A tryptophan sat in a loop of our target, beside a proline and just short of a serine with an accessible backbone. That loop and the neighbouring helices formed the site for an antibody Fv on subunit III of the cbb3-type cytochrome c oxidase from Reichenbachiella. All structures and binding outcomes here were computed, not measured.

The target was: MKPKLTNAIFLVALIISSACSRMTDEQQLEWARGQEVYIANCLSCHGADGKGLGGTYPSLTRTEITPDFTARTRYLIENGSPNAGGMWPISISKKETVEVINYIQNAWGNKADFETLQSSTQLSTN

The starting antibody was: VH: QVQLQQSGPRLVRPSQTLSLTCAISGDSITSTGVFNNWIRQSPSRGLEWLGYTLYLGGAYNDYAVSVKSRITVNPDTSRNQFTLQLNSVTPEDTALYYCARRSPQGAFDYWGQGTLVTVSS VL: QSALTQPASVSGSPGQSITISCTGTSSDVEVMYAVSWYQQHPDKAPKVLLYYVNKRPSGVSSRFSGSKSGNTASLTISGLQAEDQADYHCSSKANSRTWVFGGGTKLTVL

Numbering ran sequentially along each chain. Antibody residues are marked heavy or light; all others are the target's. Each trial made swaps in the parent sequence, the best design up to that point.

The first trial swapped heavy Phe35 to Leu, heavy Tyr52 to Ile, light Ser96 to Thr and light Arg97 to Asn. The heavy pair had touched Ser44 and grazed Ala40, respectively. Light Ser96 had hydrogen-bonded to Asn41 and Glu96, and light Arg97 had formed a salt bridge with Glu36. The modelled interaction got weaker. No reliable pose emerged, so losing the salt bridge was only one possible cause.

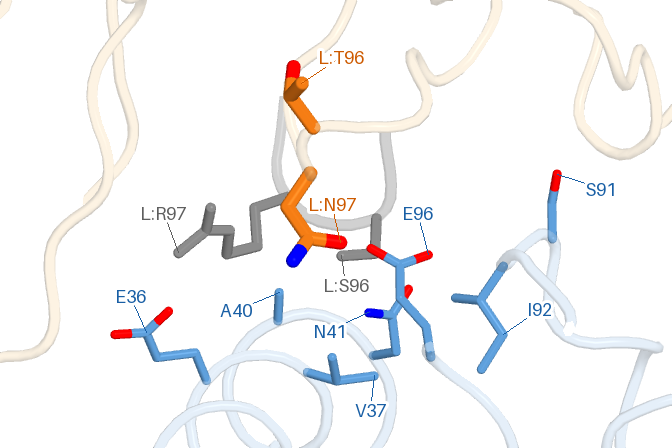
Light Ser96 to Thr and light Arg97 to Asn are overlaid on the parent pose near Glu36, Asn41 and Glu96, with old side chains gray, new ones orange and target residues blue. Each close-up shows one of several predicted models, with close polar atoms joined by dashes; the text goes by what most predictions agree on, which may be fewer bonds.

Next came heavy Leu54 to Ile, heavy Pro104 to Asn, heavy Gln105 to Asn and light Ser96 to Ala. The originals had met Ser44, Cys45, Trp88 and Asn41, respectively. This set came out behind in the prediction, with no dependable structure to explain why.

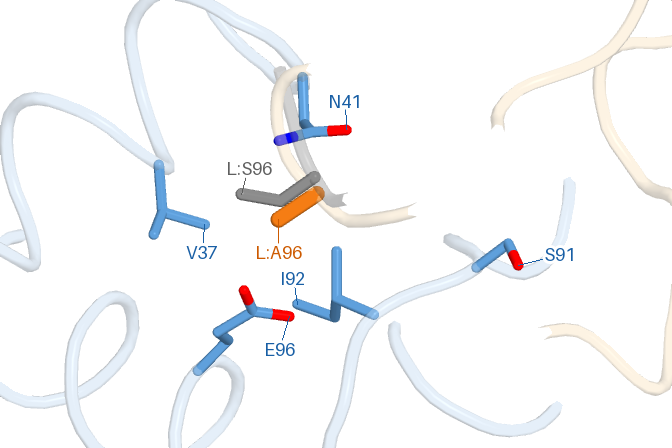
Light Ser96 to Ala is shown with Asn41, Ile92 and Glu96.

Trial three swapped light Val31 to Tyr, where valine had made no steady contact. The modelled interaction got much stronger, and this became the parent sequence. The tyrosine lay against Ile92 and Glu96 and hydrogen-bonded to Glu96, while its backbone bonded to Ser91. Its long, hydroxyl-tipped side chain probably spanned a gap that valine could not.

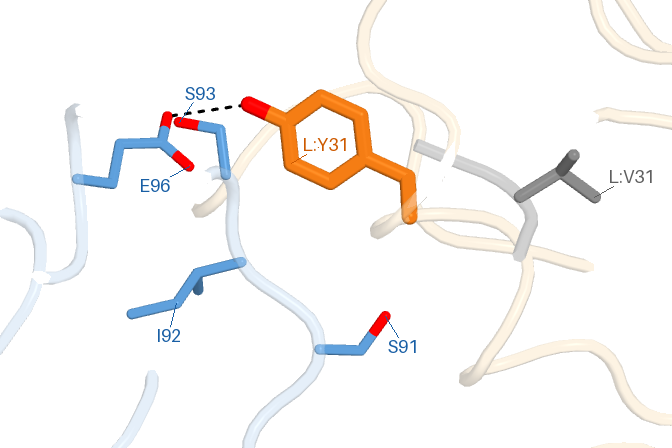
Light Val31 to Tyr is shown near Ser91, Ile92 and Glu96, with the old antibody overlaid on the new pose.

Heavy Tyr60 to Met replaced a ring resting on Ile39 and Leu43. It was predicted to diminish binding sharply. The complex could not be placed reliably, but those hydrophobic residues may have preferred a broad ring to a flexible chain.

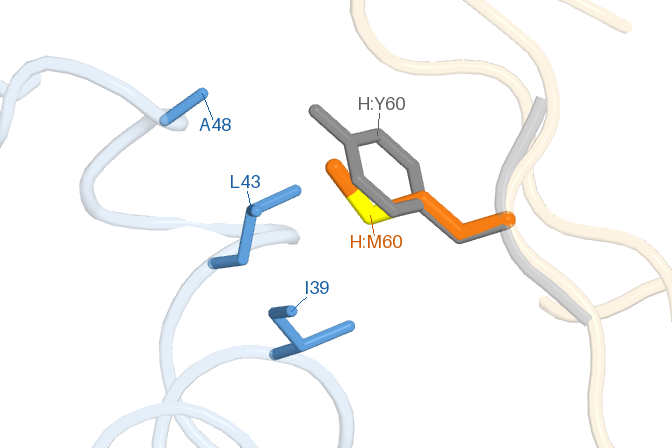
Heavy Tyr60 to Met is overlaid on the parent pose near Ile39 and Leu43.

Trial five combined heavy Tyr52 to Ser, heavy Leu54 to Ile, light Ser96 to Glu and light Arg97 to Ser, at positions adjoining Ala40, Ser44, Glu96 and Glu36, respectively. The variant fell far behind in the prediction, without a settled pose. Adding negative charge and removing positive charge beside two target glutamates plausibly contributed.

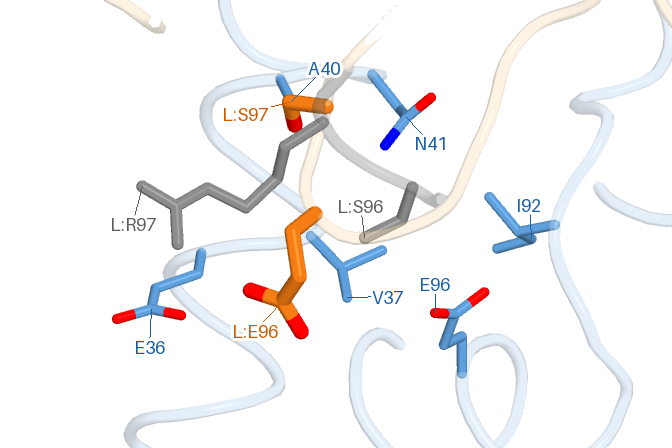
Light Ser96 to Glu and light Arg97 to Ser are overlaid on the parent pose near Glu36 and Glu96.

Then came heavy Gly33 to Leu, heavy Phe35 to Ser, light Ala34 to Leu and light Arg97 to Tyr. The heavy pair had bordered Ser44, the light Ala34 backbone had bonded to Ser91, and light Arg97 had paired with Glu36. Predicted binding dropped steeply. The pose was uncertain, leaving crowding and the missing charge as possibilities.

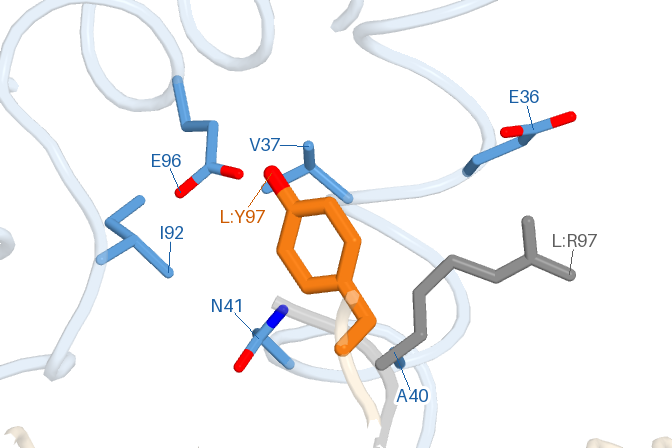
Light Arg97 to Tyr is overlaid on the parent pose near Glu36 and Ala40.

Heavy Phe35 to Glu changed the ring that leaned on Ser44. The modelled interaction got much weaker. No trustworthy arrangement resulted, perhaps because burying a carboxylate there was costly.

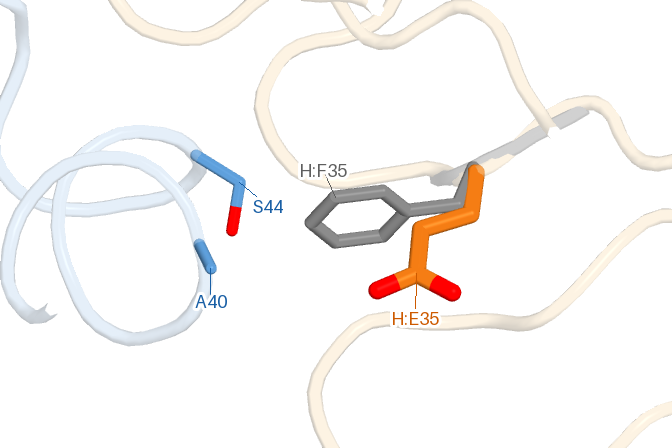
Heavy Phe35 to Glu is overlaid on the parent pose near Ala40 and Ser44.

Heavy Leu54 to Trp altered another neighbour of Ser44. It came out far behind in the prediction. The geometry was unresolved, though the indole may have been too bulky to fit against the helix.

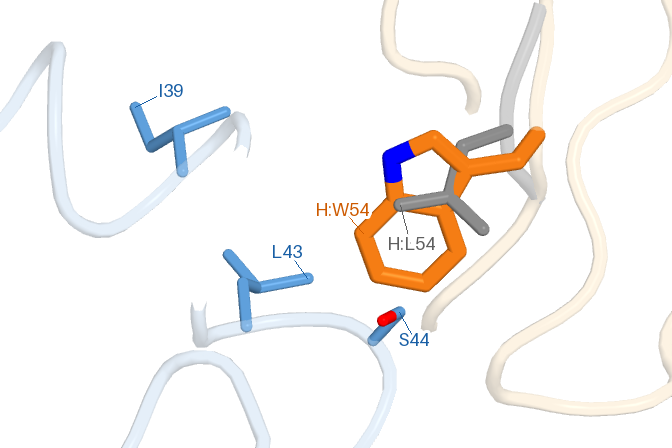
Heavy Leu54 to Trp is overlaid on the parent pose near Leu43 and Ser44.

Trial nine swapped heavy Thr32 to Gln, light Glu30 to Lys, light Tyr33 to Pro and light Tyr52 to Ile. In order, the originals had touched Leu53, bonded to Ser91, brushed Ser91, and covered Trp88 and Pro89. Together the swaps were predicted to diminish binding greatly, and no clear pose remained. Isoleucine could not supply the light Tyr52 hydrogen bond to the Pro89 backbone, which may have contributed.

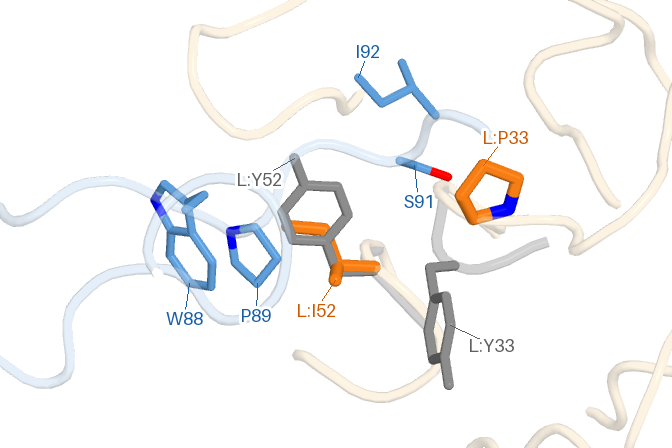
Light Tyr52 to Ile and light Tyr33 to Pro are overlaid on the parent pose near Trp88, Pro89 and Ser91.

Light Ser96 to Thr added a methyl group to a residue that touched Val37 and Glu96 and bonded through its backbone to Asn41. The modelled interaction weakened sharply. Threonine met the same partners, so the contacts did not explain the loss.

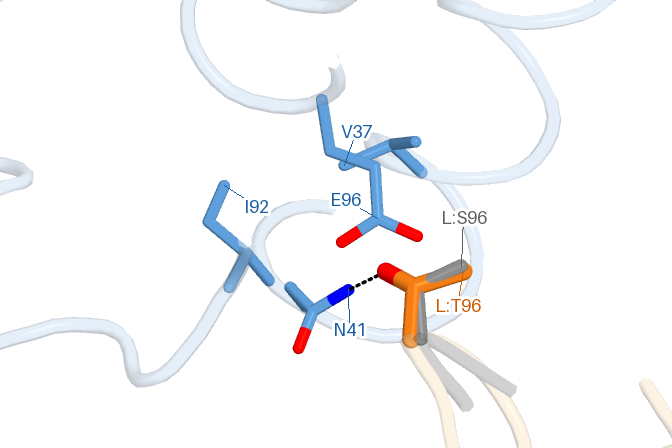
Light Ser96 to Thr is shown with Val37, Asn41 and Glu96.

Heavy Ser103 to Arg changed a position in the third heavy loop with no lasting target contact. It was predicted to boost binding and joined the parent sequence. Arginine made no steady contact either, but heavy Pro104 now met Cys45, and heavy Gln105 bonded to the backbones of Trp88 and Pro89. The effect may have been indirect, through loop shape.

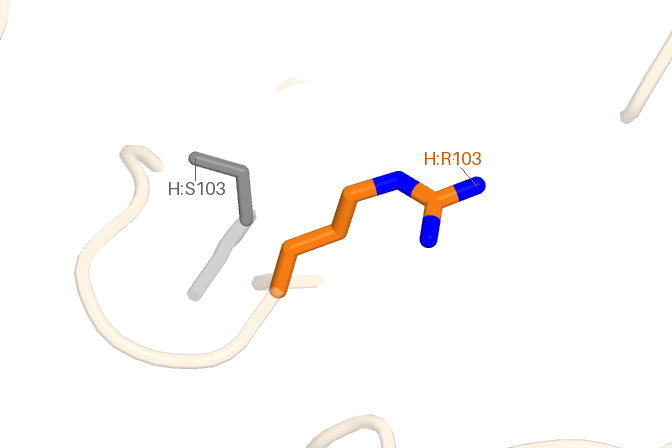
Heavy Ser103 to Arg is shown with no target residue close enough to draw.

Light Tyr31 to Lys replaced the residue engaging Ser91, Ile92 and Glu96. The prediction put it far behind. Lysine kept only the Ile92 contact, and neighbouring contacts with Ser91 and Ser93 disappeared. A positive charge near Glu96 was apparently no substitute for the ring and its hydroxyl.

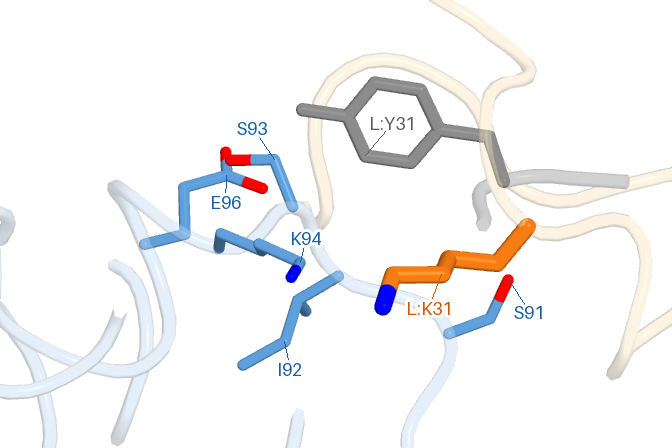
Light Tyr31 to Lys is shown with Ser91, Ile92 and Glu96.

Heavy Phe35 to His revisited the ring against Ser44. The modelled interaction got weaker. Histidine only grazed Ala40 and Ser44, and although heavy Gly33 gained a backbone bond to Ser44, contacts with Trp88, Pro89 and Glu96 were lost elsewhere. The smaller ring probably fitted less snugly in this parent sequence.

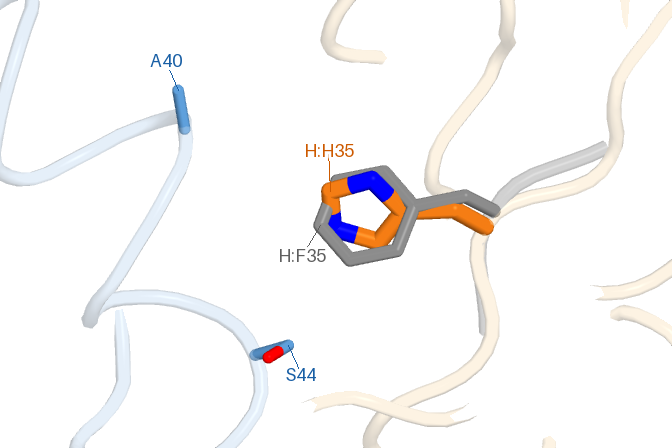
Heavy Phe35 to His is shown with Ala40 and Ser44.

Trial fourteen combined heavy Gly33 to Asn, heavy Phe35 to Leu, heavy Tyr60 to Met and light Tyr31 to Asn. The first two had bordered Ser44, the third Ile39 and Leu43, and the fourth Ser91, Ile92 and Glu96. Predicted binding fell greatly, with no credible pose. Removing three aromatic rings likely mattered, and the methionine swap had already fared poorly alone.

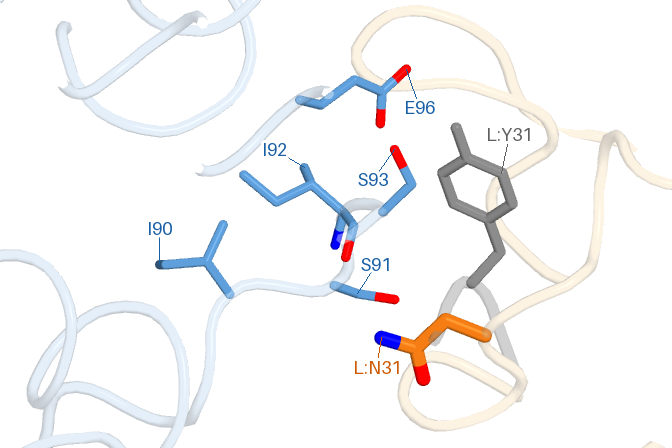
Light Tyr31 to Asn is overlaid on the parent pose near Ser91, Ile92 and Glu96.

Light Lys55 to Tyr changed a side chain lying against Trp88. It came out far behind in the prediction. Tyrosine still touched Trp88, and light Asp28 lost its contact with Ser93, which hardly explained so large a drop.

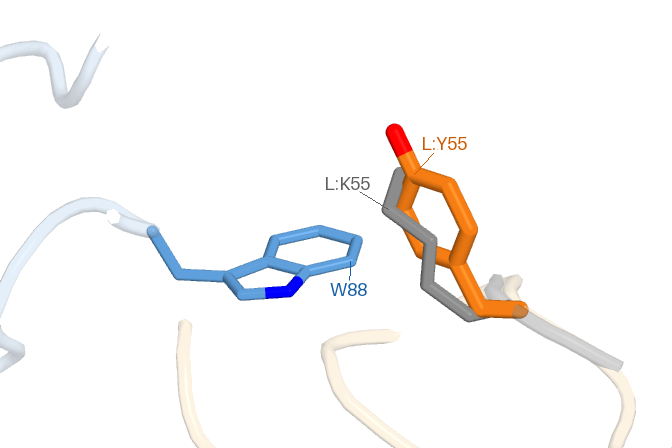
Light Lys55 to Tyr is shown with Trp88.

Light Lys93 to Thr replaced a residue hydrogen-bonded to both Asn41 and the Ser91 backbone. The modelled interaction got far weaker. No firm pose was found, and threonine was presumably too short to bridge helix and loop.

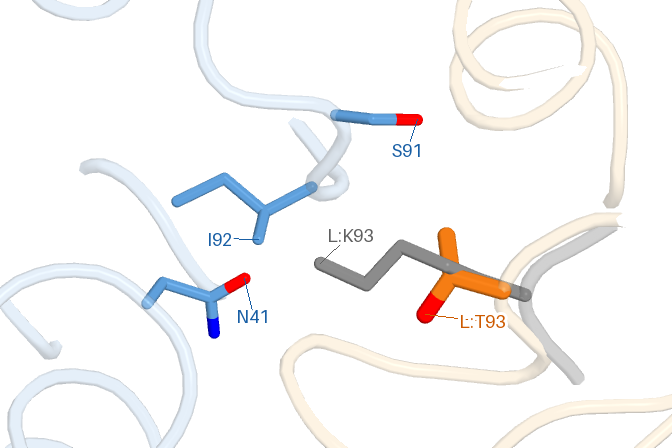
Light Lys93 to Thr is overlaid on the parent pose near Asn41 and Ser91.

Trial seventeen swapped heavy Phe35 to His, heavy Leu56 to Asn, light Tyr33 to Lys and light Ser96 to Ala. Both heavy residues had touched Ser44, the leucine also Leu43. Light Tyr33 had brushed Ser91, and light Ser96 had bonded to Asn41 and Glu96. The set came out ahead in the prediction and became the parent sequence.

Heavy His35 now rested on Ala40 and heavy Asn56 on Leu43. Light Lys33 met Ser91 and hydrogen-bonded to the Glu78 backbone, while light Ala96 kept the backbone bond to Asn41. Nearby, heavy Thr32 gained Cys45 and Tyr57, though the contacts that had arrived with heavy Arg103 were lost. The lysine's reach may have helped, but no single swap could be credited, and the histidine had been unfavorable alone.

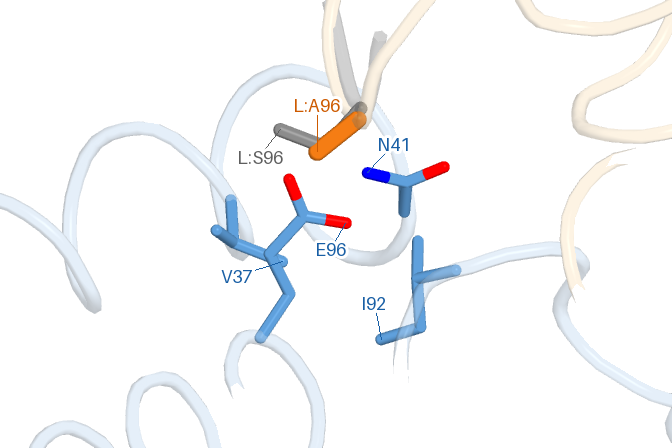
Light Ser96 to Ala is shown with Val37, Asn41 and Glu96.

That design was the best overall, far ahead of the start in the prediction. It carried heavy His35, heavy Asn56, heavy Arg103, light Tyr31, light Lys33 and light Ala96, and its interface was modelled with confidence.

Its sequence was: VH: QVQLQQSGPRLVRPSQTLSLTCAISGDSITSTGVHNNWIRQSPSRGLEWLGYTLYNGGAYNDYAVSVKSRITVNPDTSRNQFTLQLNSVTPEDTALYYCARRRPQGAFDYWGQGTLVTVSS VL: QSALTQPASVSGSPGQSITISCTGTSSDVEYMKAVSWYQQHPDKAPKVLLYYVNKRPSGVSSRFSGSKSGNTASLTISGLQAEDQADYHCSSKANARTWVFGGGTKLTVL

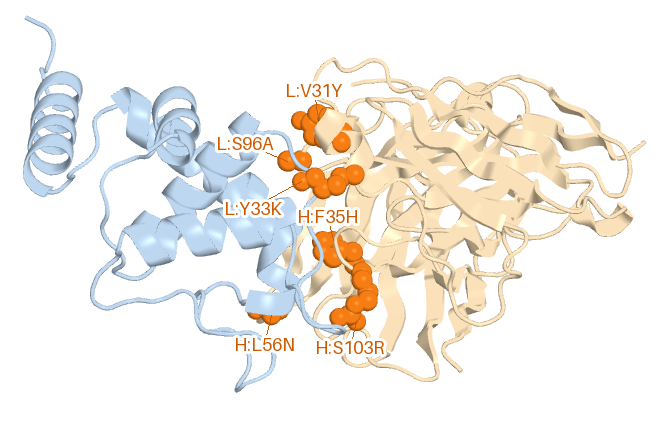
The final complex is shown with the target pale blue, the antibody pale orange and side chains differing from the start as orange spheres.

So what did this target want? Around the tryptophan's loop, the predictions favored tyrosine at light 31 against Ile92 and Glu96, lysine at light 93 linking Asn41 to Ser91, and lysine at light 55 beside Trp88. Along the helix, they favored tyrosine at heavy 60, leucine at heavy 54, a small serine or alanine at light 96, and a ring at heavy 35, with histidine succeeding only alongside other swaps. Arginine at heavy 103 seemed to help indirectly. Light Tyr52 on Pro89 and light Arg97 opposite Glu36 persisted, though neither was tested alone. The predictions argued against negative charge at heavy 35, extra bulk at heavy 54 or light 96, a ring at light 55, a short side chain at light 93, and giving up the tyrosines at light 31 and heavy 60.